A tryptophan flanked by leucines and phenylalanines is the most distinctive residue of this largely helical site on a bacterial ArsR family transcriptional regulator. A nanobody against it was varied one candidate at a time, each compared with the best design so far, called the reference. Every structure, and every gain, loss or tie, was computed rather than measured.

The target: MEAYQVLNALGDPTRRRIIELLGDRPHAVGELAERLPVSRPAVSQHLRVLAESGLVARESVGTRNVYRLDDPGVDALRSWLDGFWTTALTRFAGQAEQESRSPS

The starting nanobody: EVQLVESGGGLVQPGGSLTLSCAASGFTFKYFAMAWYRQAPGKKRELVAGISLSGLAAYDDSVKGRFTISRDNAKNSVYLQMNSLRAEDTAVYYCARGNIFGLPGDVSVWGQGTLVTVSS

Backbone model:
Amino acid sequence: MEAYQVLNALGDPTRRRIIELLGDRPHAVGELAERLPVSRPAVSQHLRVLAESGLVARESVGTRNVYRLDDPGVDALRSWLDGFWTTALTRFAGQAEQESRSPS
Amino acid sequence: EVQLVESGGGLVQPGGSLTLSCAASGFTFKYFAMAWYRQAPGKKRELVAGISLSGLAAYDDSVKGRFTISRDNAKNSVYLQMNSLRAEDTAVYYCARGNIFGLPGDVSVWGQGTLVTVSS
Repeated sequence: MEAYQVLNALGDPTRRRIIELLGDRPHAVGELAERLPVSRPAVSQHLRVLAESGLVARESVGTRNVYRLDDPGVDALRSWLDGFWTTALTRFAGQAEQESRSPS
Repeated sequence: EVQLVESGGGLVQPGGSLTLSCAASGFTFKYFAMAWYRQAPGKKRELVAGISLSGLAAYDDSVKGRFTISRDNAKNSVYLQMNSLRAEDTAVYYCARGNIFGLPGDVSVWGQGTLVTVSS
């Protein structure tokens, strides 16, 4: 799975929010649409882009489609993000440092 | 329900060792970066160590060489091995969930904390 395809899929704020929701648990399209300021058809289009990148997979459960995170897209992204891990950790530390910003 | 539950804190003598554990539930653990923070009395909470999805660790300078962070995705757990403990390591230690995929961002979930006291 190509990292550029995954990175392009995550360039959209709505798709990032969908990924965050799916990180907690699988969701149906209707559930995602209730939590997002976009229409149900727009959610479905975003899910298609995410599925094409390998980040999500669709499951048919009865009459519903339920979406979840999928390993191929995450694996492609993992190696690329490891190159930026020091920067990502600095942002964790930055939040704590801002709250305790008085080193004397 | 997203939850992080720390355990393993206690009283230990200087030079001693402890292993902290954090059991995670309610989310797909393997997709999140994880971290340990600590807060000493009267001080602000500070980062101790962080670990990426792939297990790449990074540490605050004050604990390098003494502490080791690790994760076990099969057990939905993150650990902090603390060796050569000093009085200044006395603090409440918090497990923290980073942003999904380790993307830049604030801590998204905090545990309740476990107390570590280093005293003779």

Numbering runs sequentially along each chain and follows no antibody scheme. All substitutions were in the binder.

The first candidate combined A57G in CDR2 with D106E in CDR3. A57 had no consistent contact with the target, while D106 rested against target Q95. The ranking was essentially unchanged, and neither substitution was kept. G57 only grazed target W85 and E106 had no lasting partner, which suggests that the Q95 contact was worth little.

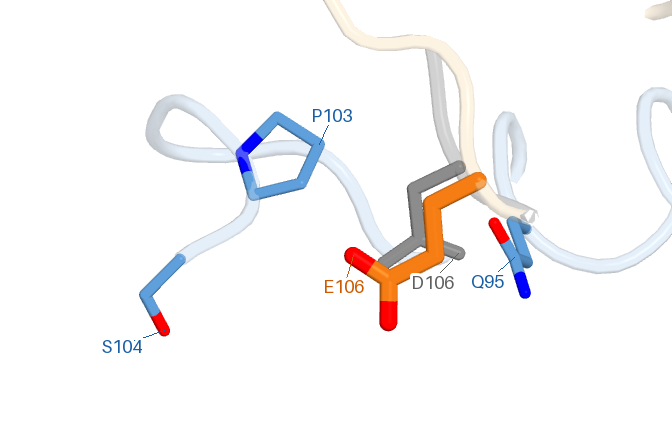
D106E near target Q95, P103 and S104, with the old side chain gray, the new one orange and target residues blue. Here and below, any dashes link polar atoms that lie close in one sampled model; only those that persist from model to model count as bonds in the text.

Next came G98P, at a CDR3 glycine that brushed target F92. This candidate ranked level with the reference and was set aside. The proline made no regular contact, but the pose moved. Binder F101 traded target L55 and L69 for R16 and E20, binder P104 reached target W85, and binder T28 lost its backbone hydrogen bond to target G23. The gains and losses may have cancelled.

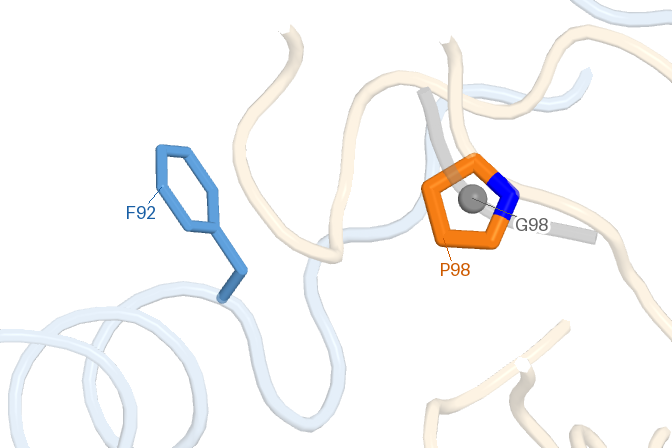
G98P beside target F92.

F101D and V107A were tried together in CDR3. F101 sat among target I19, L55, L69, V74 and L77, whereas V107 lightly touched target F92 and Q95. Predicted affinity was lower, so the reference stayed. No reliable pose emerged. Burying a carboxylate among aliphatic side chains is costly, making F101D the likelier cause, although the pair was not separated.

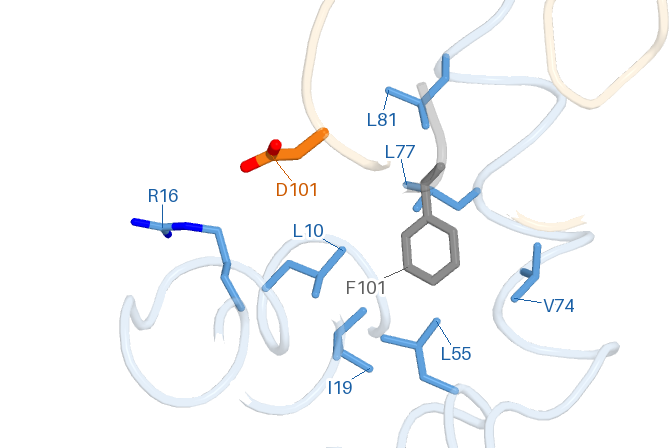
F101D laid onto the reference pose, among target I19, L55, V74 and L77.

N99L replaced a CDR3 asparagine in marginal contact with target E20 and F92. It made no appreciable difference to the ranking and was not retained. L99 still only skimmed E20. In a shifted pose, the binder gained contacts from Y31 to the target L69 backbone, K44 to target E97 and L103 to target A88, while F101 left target L69, apparently for no net benefit.

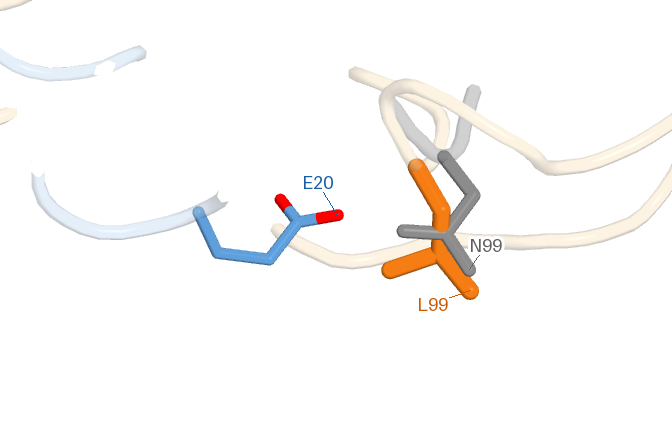
N99L beside target E20.

Another candidate paired L56I in CDR2 with I100L in CDR3. L56 lay against target D82, and I100 against target I19 and E20. The pair ranked lower and was dropped. Its placement was too uncertain to read contacts from. Both swaps preserve size and hydrophobicity, so branching may have mattered at one or both positions.

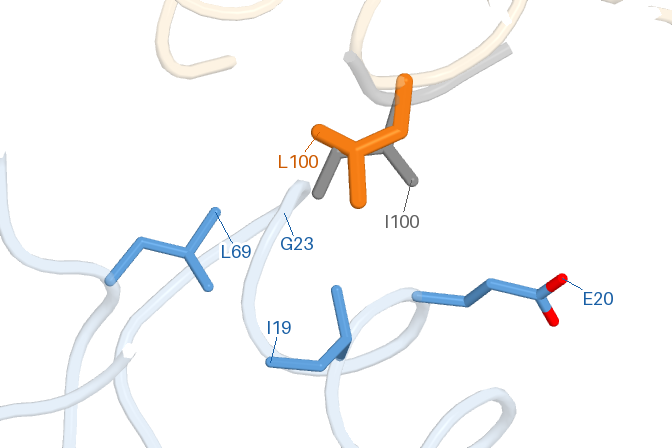
I100L with target I19, E20, G23 and L69.

R97W changed the CDR3 arginine that formed a salt bridge with target D24. Predicted affinity fell, and the arginine stayed. There was no trustworthy pose, but tryptophan cannot supply a positive charge to an aspartate, so the lost ion pair is a plausible reason, perhaps along with the ring's bulk.

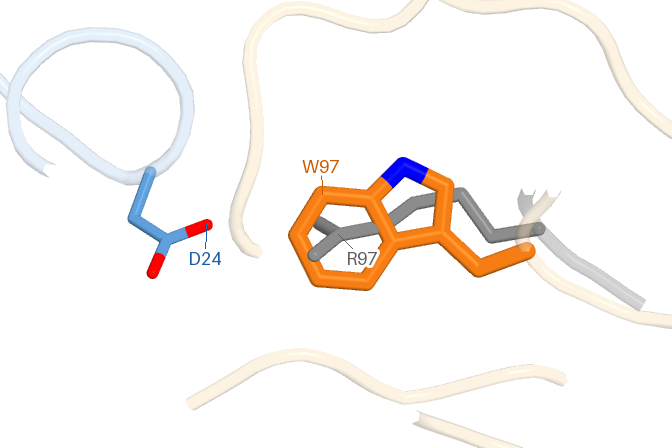
R97W laid onto the reference pose beside target D24.

I100L then appeared with D106E, altering the residues that met target I19 and E20, and target Q95, respectively. This candidate ranked below the reference and was discarded, with no dependable pose to inspect. Since D106E had been tolerated alongside A57G, suspicion falls on I100L, though it was not tested alone.

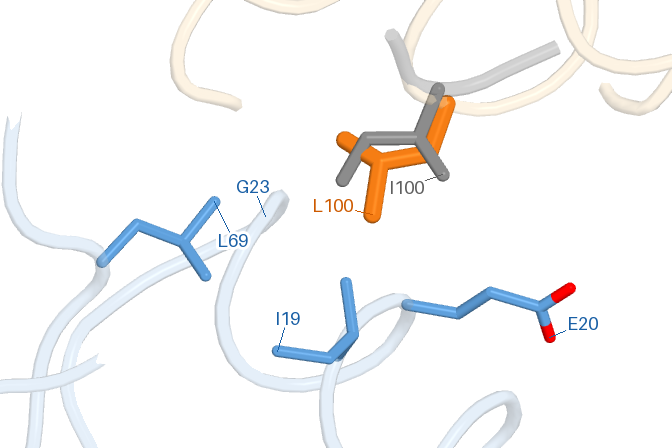
I100L near target I19, E20, G23 and L69.

Y31F in CDR1 was also combined with D106E. Y31 leaned on target L69 and V74 and hydrogen-bonded to target D71, while D106 touched target Q95. The result was a lower predicted affinity, leaving the starting design in place. The binding geometry was unresolved. Phenylalanine lacks the tyrosine hydroxyl, so it may have given up the D71 bond without offering a better fit in return.

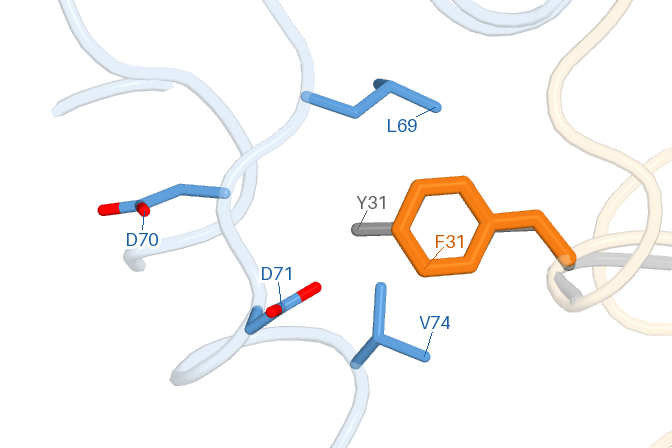
Y31F with target L69, D70, D71 and V74.

T28I in CDR1 came with Y59W in CDR2. T28 made a backbone-to-backbone hydrogen bond with target G23, and Y59 had no persistent contact. This candidate ranked higher and became the reference, carrying both substitutions forward. I28 kept the hydrogen bond and added packing against target G23 and D24, while W59 found no steady partner. The extra nonpolar surface at position 28 is the visible explanation, but an indirect contribution from W59 cannot be excluded.

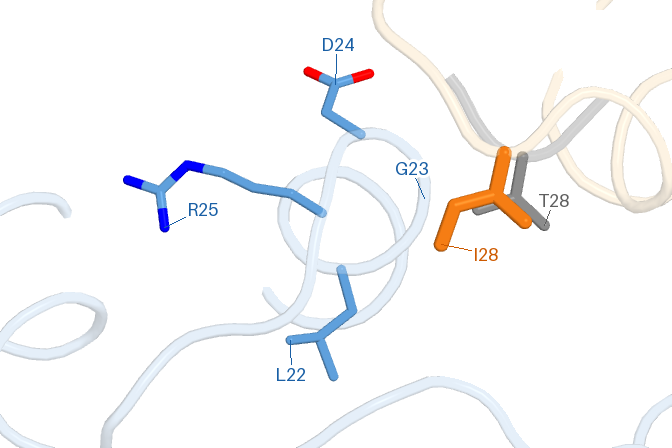
T28I with target L22, G23, D24 and R25.

Y31H replaced the tyrosine that contacted target L69, V74 and D71. Predicted affinity was far lower, and the substitution was rejected. The complex could not be modelled with confidence. A smaller, more polar ring may have served the hydrophobic L69 and V74 poorly while also failing to reproduce the bond to D71.

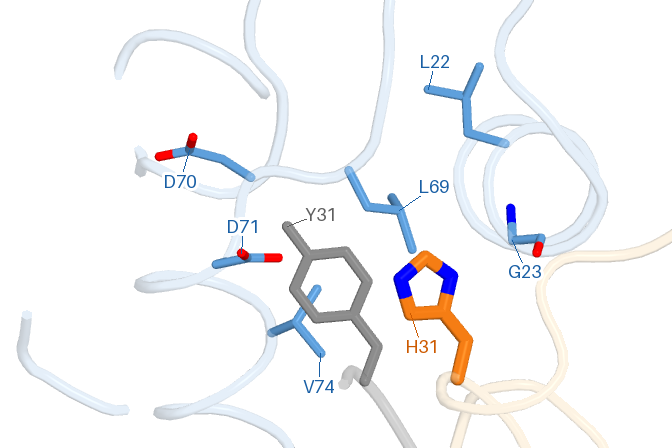
Y31H near target L69, D71 and V74.

G98P and N99L were then combined. In the current reference, G98 had no stable contact and N99 just reached target E20. Together they ranked higher, and both entered the reference. Each new residue only grazed E20, but their neighbours engaged it: binder R97 gained a salt bridge to it, and binder I100 a backbone hydrogen bond. Binder F101 also exchanged target L69 for L81. Proline restricts the backbone, so the pair probably worked by shaping CDR3. Each had been neutral alone, but that was before T28I and Y59W, so the benefit could reflect cooperation, the new background or both.

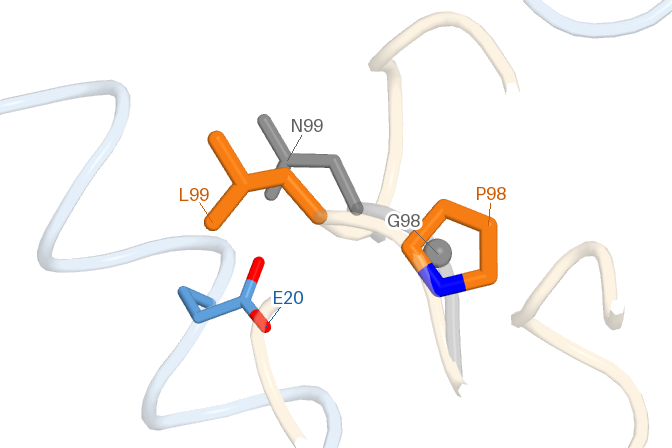
G98P and N99L beside target E20, with the old binder laid onto the new pose.

The next candidate carried I28M and S54K. I28 packed against and hydrogen-bonded to target G23, while S54 in CDR2 touched target R78 and hydrogen-bonded to target D82. It ranked lower and was not kept. M28 preserved the G23 contacts, but K54 bonded to target S79 instead of D82. The pose shifted, and binder R97 lost its bridge to target E20, despite some added packing elsewhere in CDR3. Those polar losses may explain the drop, though neither substitution was isolated.

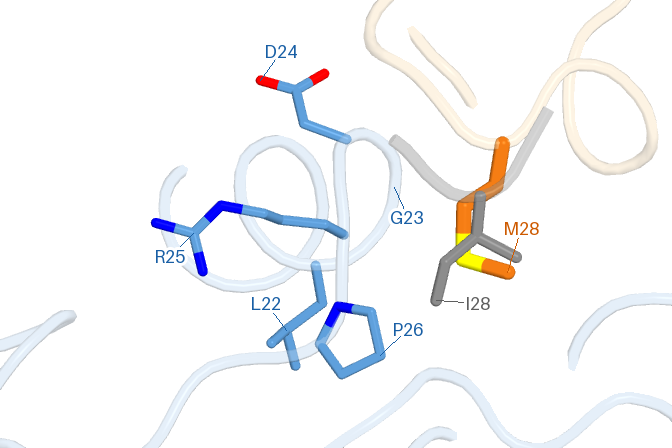
I28M among target L22, G23, D24, R25 and P26.

Y31I exchanged the tyrosine that now packed against target L69, D71 and V74 and still hydrogen-bonded to D71. Predicted affinity was higher, making this the new reference. I31 itself touched only V74, but the nanobody resettled, bringing binder I28 onto target L69 and V74 and binder V2 onto target D24. Lost were the salt bridges from binder K30 to target D71 and binder R97 to target E20, along with binder F27's contact with target D24. A compact aliphatic residue may have let I28 share the hydrophobic patch, which the phenylalanine and histidine rings, tried in earlier backgrounds, perhaps did not allow.

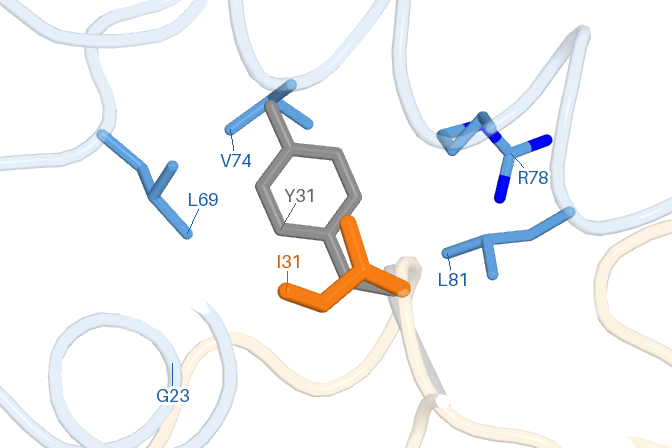
Y31I near target L69, V74 and R78, with the old binder laid onto the new pose.

I100L was next paired with L103I. I100 nestled against target I19, E20 and L81, with backbone hydrogen bonds to target E20 and W85, while L103 brushed W85. The reference ranked higher than this candidate and was retained. L100 kept the packing but lost the bond to E20, I103 remained peripheral, and binder I31 moved from target V74 to R78. Every candidate containing I100L ranked lower, hinting that isoleucine's branching helps position the backbone, although another substitution was always present.

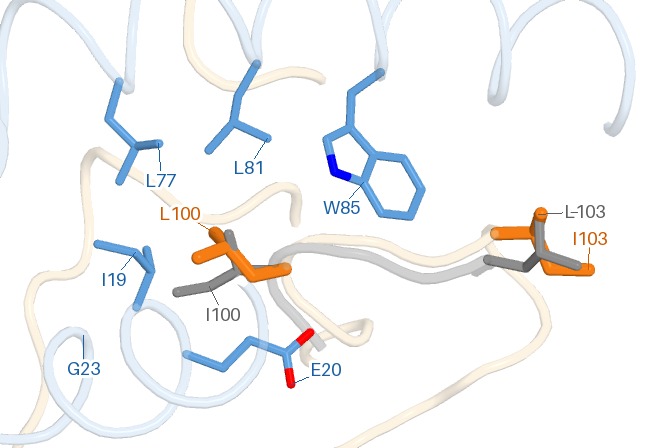
I100L and L103I with target I19, E20, L81 and W85.

F101K altered a residue now surrounded by target L10, R16, I19, E20, W80 and L81, with a backbone hydrogen bond to E20. Predicted affinity dropped sharply, and phenylalanine stayed. No credible pose was found. As with aspartate earlier, the likely problem was placing a charge in a mostly nonpolar pocket while removing the ring that filled it.

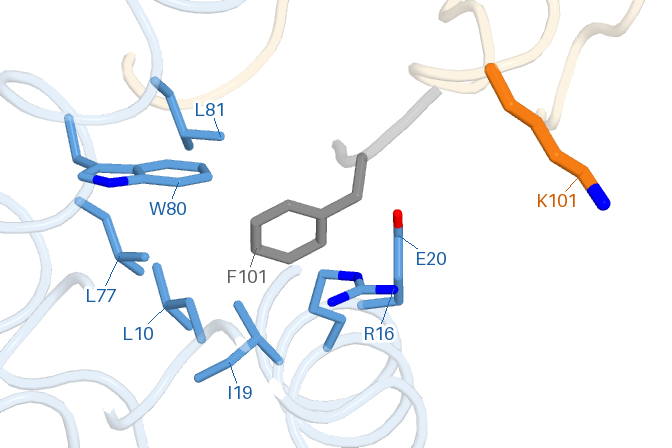
F101K laid onto the reference pose, among target L10, R16, I19, W80 and L81.

L53M and F101L were tested together. L53 in CDR2 lay against target R78, L81 and W85 and made a backbone hydrogen bond to target D82, while F101 occupied the pocket just described. This candidate ranked far lower and was rejected. M53 kept L81 and the D82 bond and added a backbone bond to R78, but no longer packed against R78 or W85. L101 held its backbone bond but lost packing against target I19, E20 and W80. Hydrophobicity alone was apparently not enough, and poorer fit at either position could have contributed.

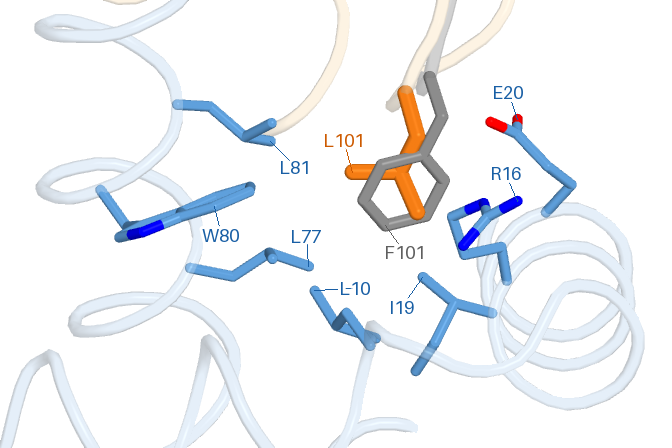
F101L among target L10, R16, I19, E20, W80 and L81.

The best design overall was the reference established by Y31I, carrying T28I, Y31I, Y59W, G98P and N99L. It ranked far higher than the start, and its interface was predicted with confidence.

Its sequence: EVQLVESGGGLVQPGGSLTLSCAASGFIFKIFAMAWYRQAPGKKRELVAGISLSGLAAWDDSVKGRFTISRDNAKNSVYLQMNSLRAEDTAVYYCARPLIFGLPGDVSVWGQGTLVTVSS

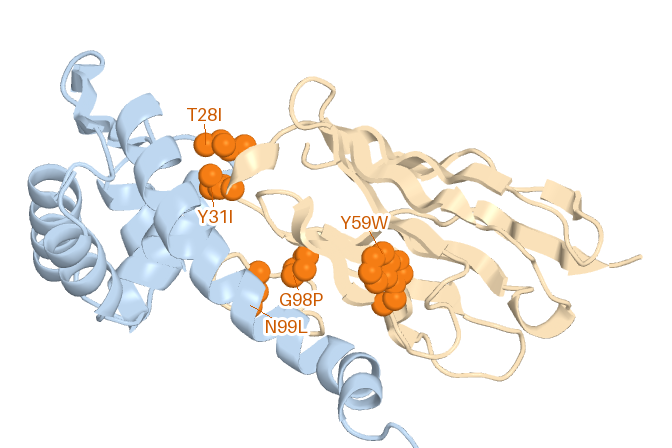
The whole final complex, with the target pale blue, the binder pale orange and side chains that differ from the start as orange spheres.

For this target, the predictions favor a CDR3 that puts phenylalanine at 101 into the pocket lined by target L10, I19, W80 and L81. Beside it they favor isoleucine at 100, backbone hydrogen bonds to target E20, and arginine at 97 to pair with target D24. Proline at 98 and leucine at 99 are favored as a pair, probably for loop shape. In CDR1, isoleucines at 28 and 31 cover target L69 and V74 while preserving the backbone bond to target G23. Target W85 is best left surrounded, as it was by binder A33, S52, L53, P98 and P104, with small serines at binder 52 and 54 bonding to target D82. Binder W59 has no demonstrated role of its own.

The predictions argue against a charge at binder position 101, tryptophan at 97 and histidine at 31. With less certainty, because they came in pairs, they also disfavor leucine at 100 or 101, phenylalanine at 31, methionine at 53 and lysine at 54.